Tuning a nanobody against a VapC family toxin

The starting design is a 116-residue nanobody with no reliably predicted resting place on its target, a VapC family toxin from a type II toxin-antitoxin system of Acidimicrobiia. All structures and binding effects here come from a computer model, and none is measured.

Target sequence: MNVLLDTNVLLRLVSDSDTINDSFKRDVEAGLDSGDVAVSAVTFMETTRLHHHRRIDLGCHPATWRRERLRSGLREIPIDGNLAVESVLLMNSGFHRDPADQLIVATAMRTGMDLATFDSAIHDWASRTHLIALRDPTR

Starting nanobody: EVQLVESGGGLVQAGGSLGLSCSASGLTVSTYRNGWYRQAPGKQREFVARITVTGSTKYADTVKGRFTISRDNAKNTVYLQMNSLKPEDTAVYYCSSVKGLLPTYWGQGTLVTVSS

Residues are numbered sequentially along each chain, not by an antibody scheme. Each step mutates the working design, meaning the best-ranked nanobody so far.

The first step, T to R at position 104 in the CDR3 loop, leaves the ranking about level. Neither version settles convincingly on the toxin, so there are no contacts to compare, and T104 stays.

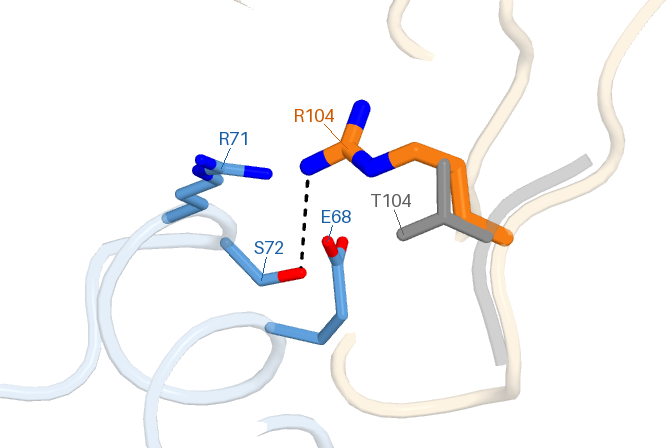
T to R at position 104 near target E68, R71 and S72, with the old side chain gray, the new one orange and target residues blue. Here and below, any dashes link polar atoms that lie close in one sampled model; the text follows the consensus of the predictions, so the two can differ.

V to I at position 98, also in CDR3, comes out ahead in the prediction. The nanobody now takes a defined position, with I98 resting against target S72. The extra carbon may help seat the loop in this particular sequence, and I98 is kept.

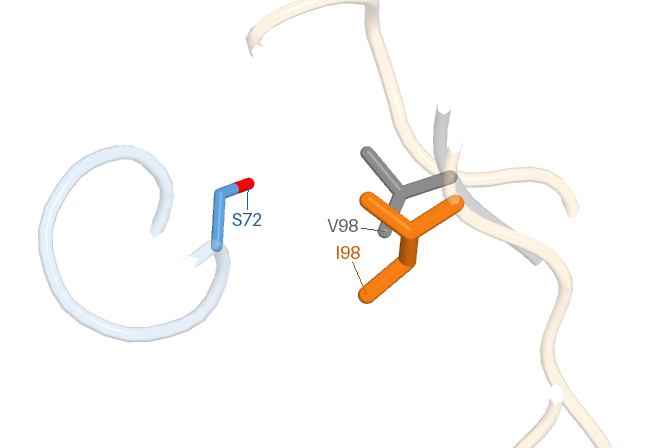
V to I at position 98, with target S72.

The next step combines R to K at position 33 in CDR1, V to R at position 53 in CDR2 and L to Q at position 102 in CDR3. Predicted affinity rises. Like the arginine before it, K33 forms a salt bridge with target D33 and a hydrogen bond to the backbone of target S72. Position 53 still grazes target E29, and position 102 still lies against target D16. What is new is a hydrogen bond from the backbone of nanobody L101 to target R69. All three mutations are carried forward, and none can be credited alone.

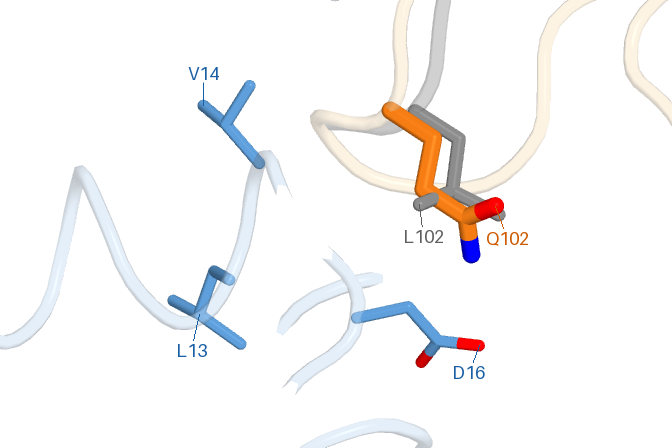
L to Q at position 102, with target L13, V14 and D16.

With T to I at position 104, the design ranks far lower. The threonine hydroxyl donates a hydrogen bond to target E68, which isoleucine cannot do, and the variant's placement becomes uncertain. The interface may depend on that bond at this stage, so threonine remains.

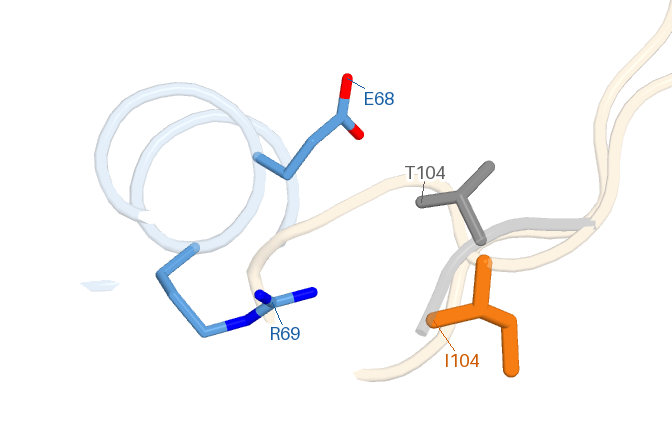
T to I at position 104, laid onto the earlier design's pose, with target E68 and R69.

G to N at position 100 in CDR3 is expected to hurt badly. Glycine only brushes target E29, L32 and S72, yet with asparagine the model finds no dependable arrangement. The loop may need glycine's small size or backbone freedom, and G100 is retained.

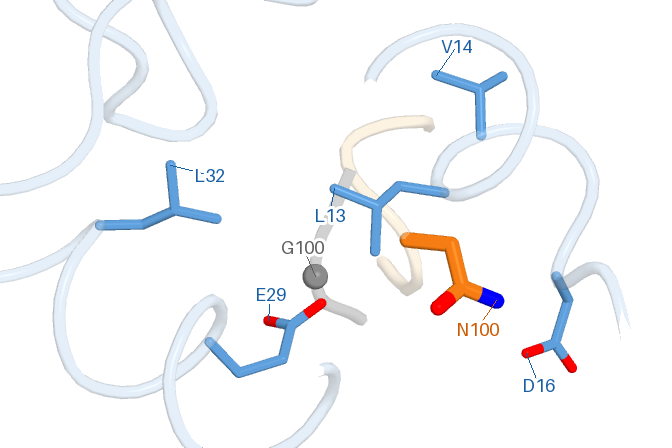
G to N at position 100, with target L13, V14, D16, E29 and L32.

After K to I at position 33, predicted affinity falls sharply. A short hydrocarbon side chain can replace neither lysine's salt bridge to target D33 nor its hydrogen bond to the target S72 backbone, and the complex loses its definition. This suggests that K33 is an anchor, and it stays.

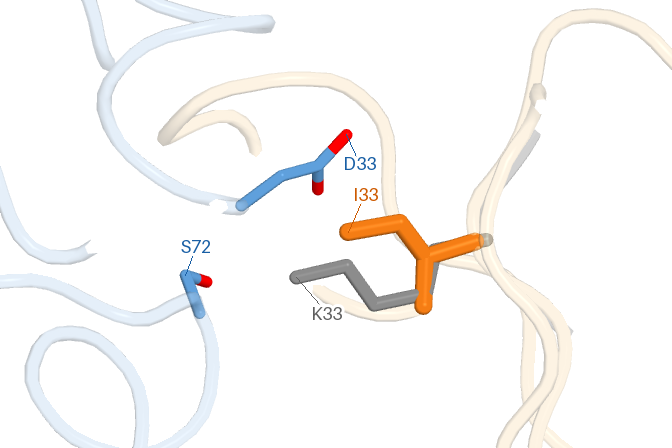
K to I at position 33, with target D33 and S72.

P to R at position 103 in CDR3 ranks higher and joins the working design. Proline lightly contacts target V14 and R69, while arginine only skims R69. Elsewhere, nanobody T52 comes to rest against target D33. Arginine's own contacts explain little, though removing the rigid proline may let the loop adjust.

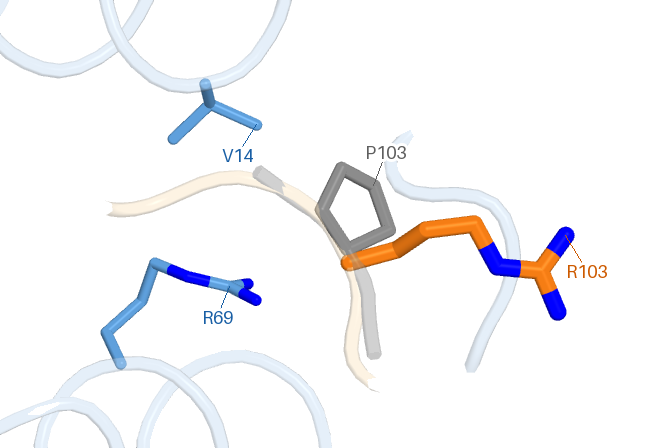
P to R at position 103, with target V14 and R69.

K to D at position 99 in CDR3 comes out far behind in the prediction and is dropped. Lysine makes only marginal contact with target E29, but the aspartate variant has no trustworthy placement at all. Repulsion from a negative charge placed near that glutamate is a plausible cause.

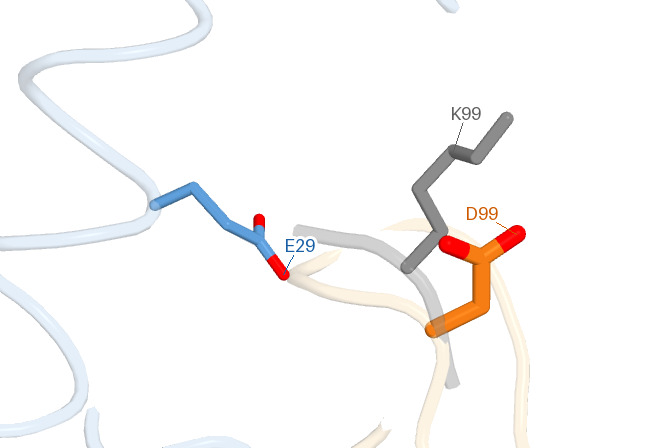
K to D at position 99, with target E29.

T to I at position 104 is tried again, and this time predicted affinity is higher. Isoleucine trades the hydrogen bond to target E68 for packing against it, while nanobody W106, in the framework, gains a hydrogen bond to E68. The only sequence difference from the earlier attempt is nanobody R103, so a neighbour can reverse a mutation's effect. I104 is adopted.

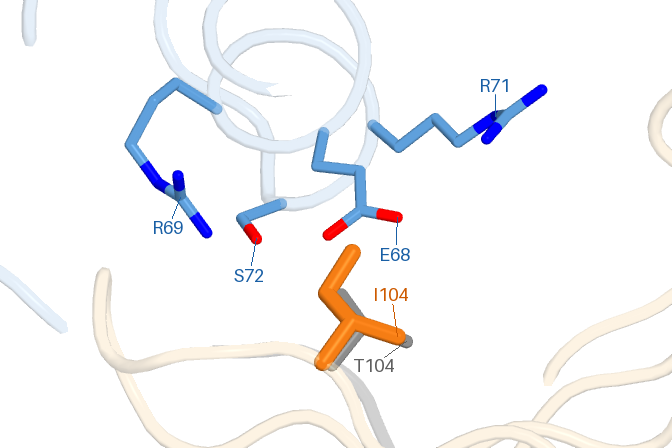
T to I at position 104, with target E68, R69, R71 and S72.

I to L at position 104 ranks much lower. Both isomers lie against target E68, and nanobody L101 even gains contact with target L10, so the contacts do not explain the loss. Side-chain shape may matter, and isoleucine stays.

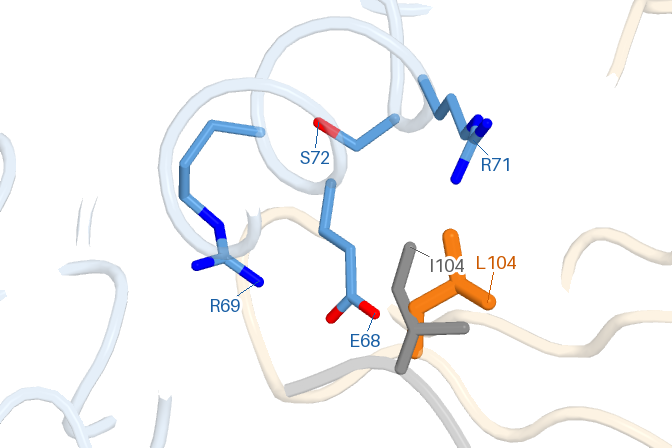
I to L at position 104, with target E68, R69, R71 and S72.

For I to S at position 104, predicted affinity is lower. Serine restores a hydrogen bond to target E68, but isoleucine's packing goes, as does that of nanobody Y37 against target R71. The bond apparently fails to repay those losses, and serine is set aside.

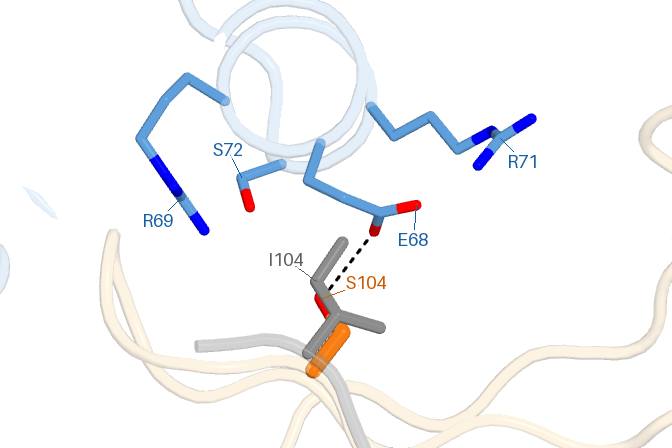
I to S at position 104, with target E68, R69, R71 and S72.

R to T at position 103 is expected to hurt, so arginine remains. Both residues only just reach target R69, leaving the difference unexplained by contacts. The result hints that arginine offers something beyond the absence of proline, perhaps its charge near an acidic surface.

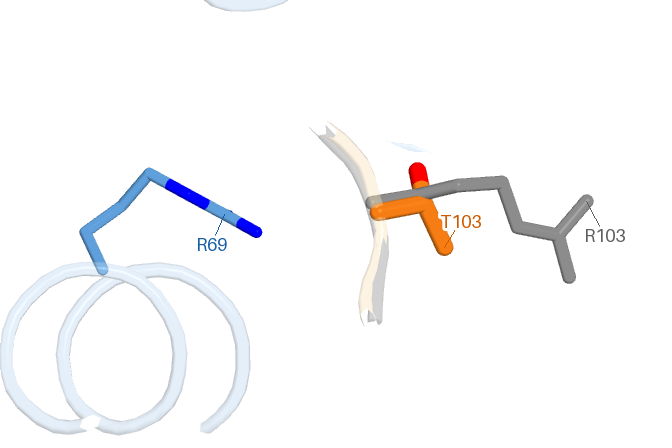
R to T at position 103, with target R69.

I to R at position 98 comes out behind in the prediction. Arginine keeps the packing against target S72 and adds a hydrogen bond to its backbone, while nanobody K33 loses its own bond there. Salt bridges shuffle too: K33 gains one with target E29, nanobody R53 loses the one it has by now formed with E29, and nanobody R50 gains one with target D33. The rearranged network seems to suit the site less well despite its new bonds, and the mutation is discarded.

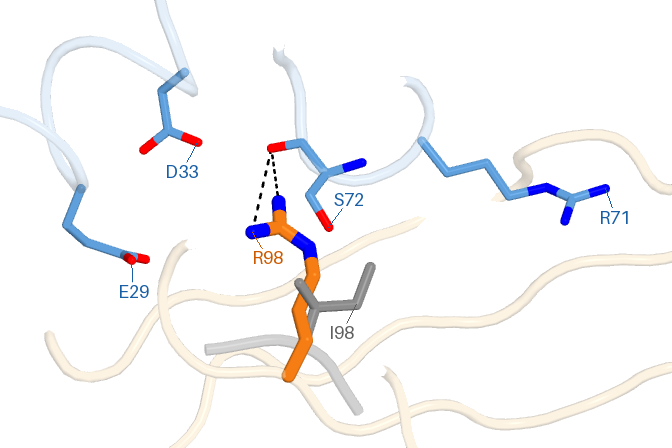
I to R at position 98, with target E29, D33, R71 and S72.

With L to Q at position 101 in CDR3, predicted affinity falls steeply. Leucine nestles among target L13, L32 and L74 while its backbone bonds to target R69, whereas the glutamine variant cannot be placed with confidence. A polar amide is probably a poor match for this hydrophobic patch, and L101 is kept.

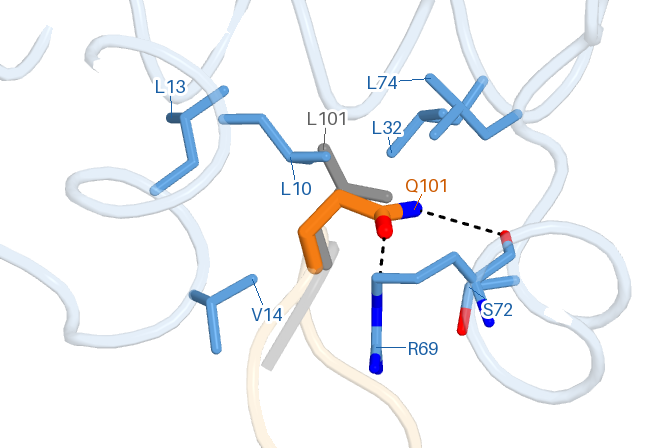
L to Q at position 101, with target L10, L13, V14, L32, R69, S72 and L74.

Another step joins T to N at position 52 and K to E at position 58, both in CDR2, with I to T at position 104. The variant ranks far lower and is not kept. Position 52 has only a glancing contact with target D33 either way, position 58 has no consistent partner, and position 104 returns from packing against target E68 to hydrogen bonding with it. The loss cannot be assigned to any one mutation.

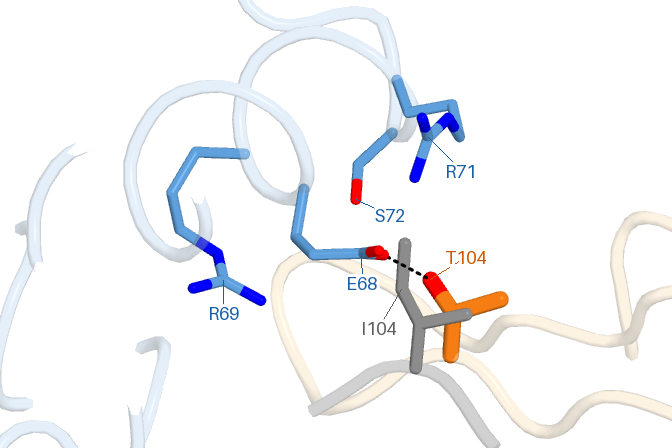
I to T at position 104, with target E68, R69, R71 and S72.

I to V at position 98, a return to the starting residue, is expected to help and is carried forward. Valine has less contact with target S72 than isoleucine does, which gives no obvious reason for a gain. The preferred size here seems to have shifted as the rest of the nanobody changed.

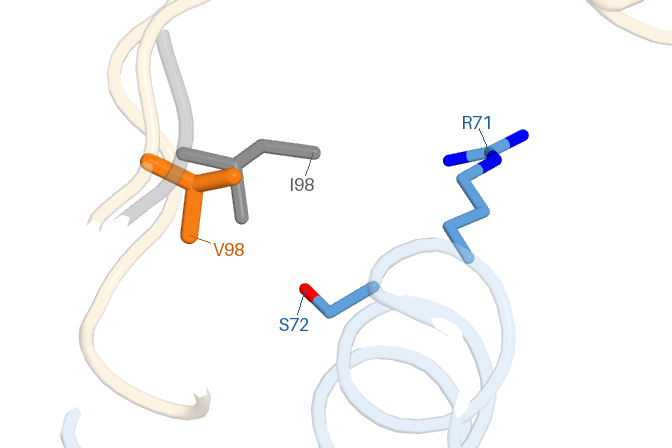
I to V at position 98, with target R71 and S72.

I to F at position 104 leaves predicted affinity essentially unchanged. The ring extends the packing from target E68 to R71 and S72, the backbone of nanobody G100 bonds to target S72, and nanobody L101 reaches target L10. More contact brings no clear advantage, so I104 stays.

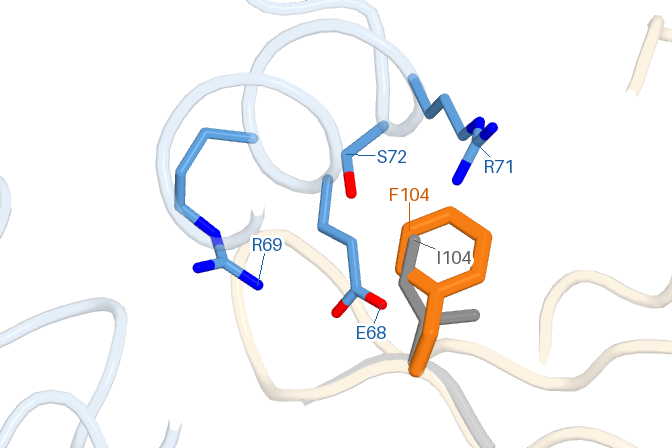
I to F at position 104, with target E68, R69, R71 and S72.

I to K at position 104 comes out far behind in the prediction and is rejected. Lysine forms a salt bridge with target E68 in place of isoleucine's packing, but nanobody W106 loses its hydrogen bond to that glutamate. The new charge pair may displace a more useful interaction, and nearby target arginines may also disfavour a positive charge.

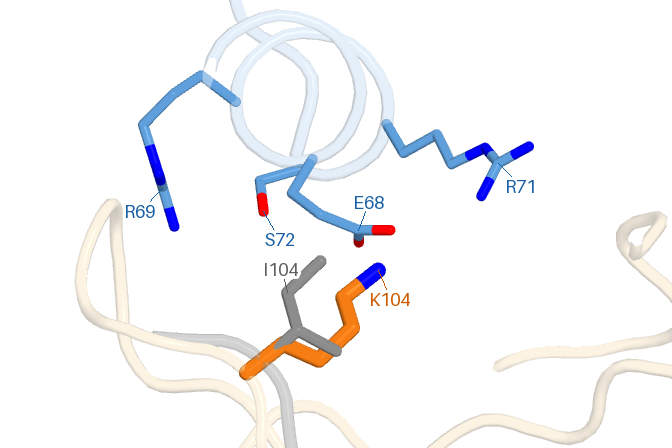
I to K at position 104, with target E68, R69, R71 and S72.

The best design overall differs from the start by K33, R53, Q102, R103 and I104, with position 98 back at valine. It ranks far higher than the starting nanobody, and its interface is predicted with confidence.

Final nanobody: EVQLVESGGGLVQAGGSLGLSCSASGLTVSTYKNGWYRQAPGKQREFVARITRTGSTKYADTVKGRFTISRDNAKNTVYLQMNSLKPEDTAVYYCSSVKGLQRIYWGQGTLVTVSS

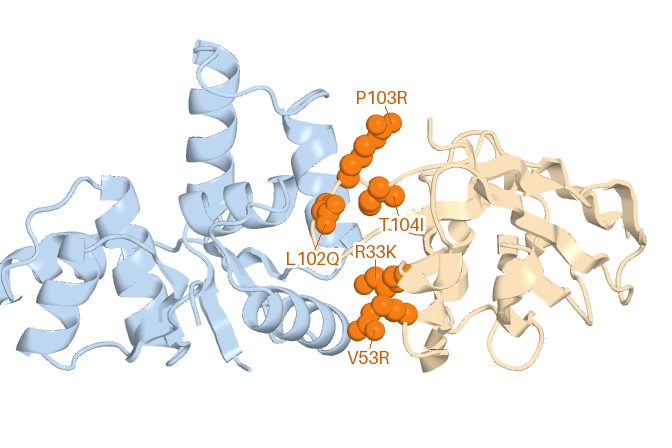
The whole final complex, with the target pale blue, the nanobody pale orange and side chains that differ from the start as orange spheres.

Against this toxin, the predictions favour a hydrophobic anchor supported by polar contacts. Nanobody L101 sits among target L13, L32 and L74, the backbones of L101 and Q102 bond to target R69, and Q102 lies against target D16. Positive side chains meet the acidic residues: nanobody K33 pairs with target D33 and bonds to the target S72 backbone, while nanobody R53 pairs with target E29. At target E68, the favoured arrangement is packing from nanobody I104 and a hydrogen bond from nanobody W106, which also leans on target R71.

Within CDR3, the predictions prefer glycine at 100, arginine at 103 and, in the final context, a small valine at 98. Once R103 is present, isoleucine suits 104 and phenylalanine does about as well, while leucine, serine and lysine rank lower. The other choices to avoid in the nanobody are isoleucine at 33, arginine at 98, aspartate at 99, asparagine at 100, glutamine at 101 and threonine at 103.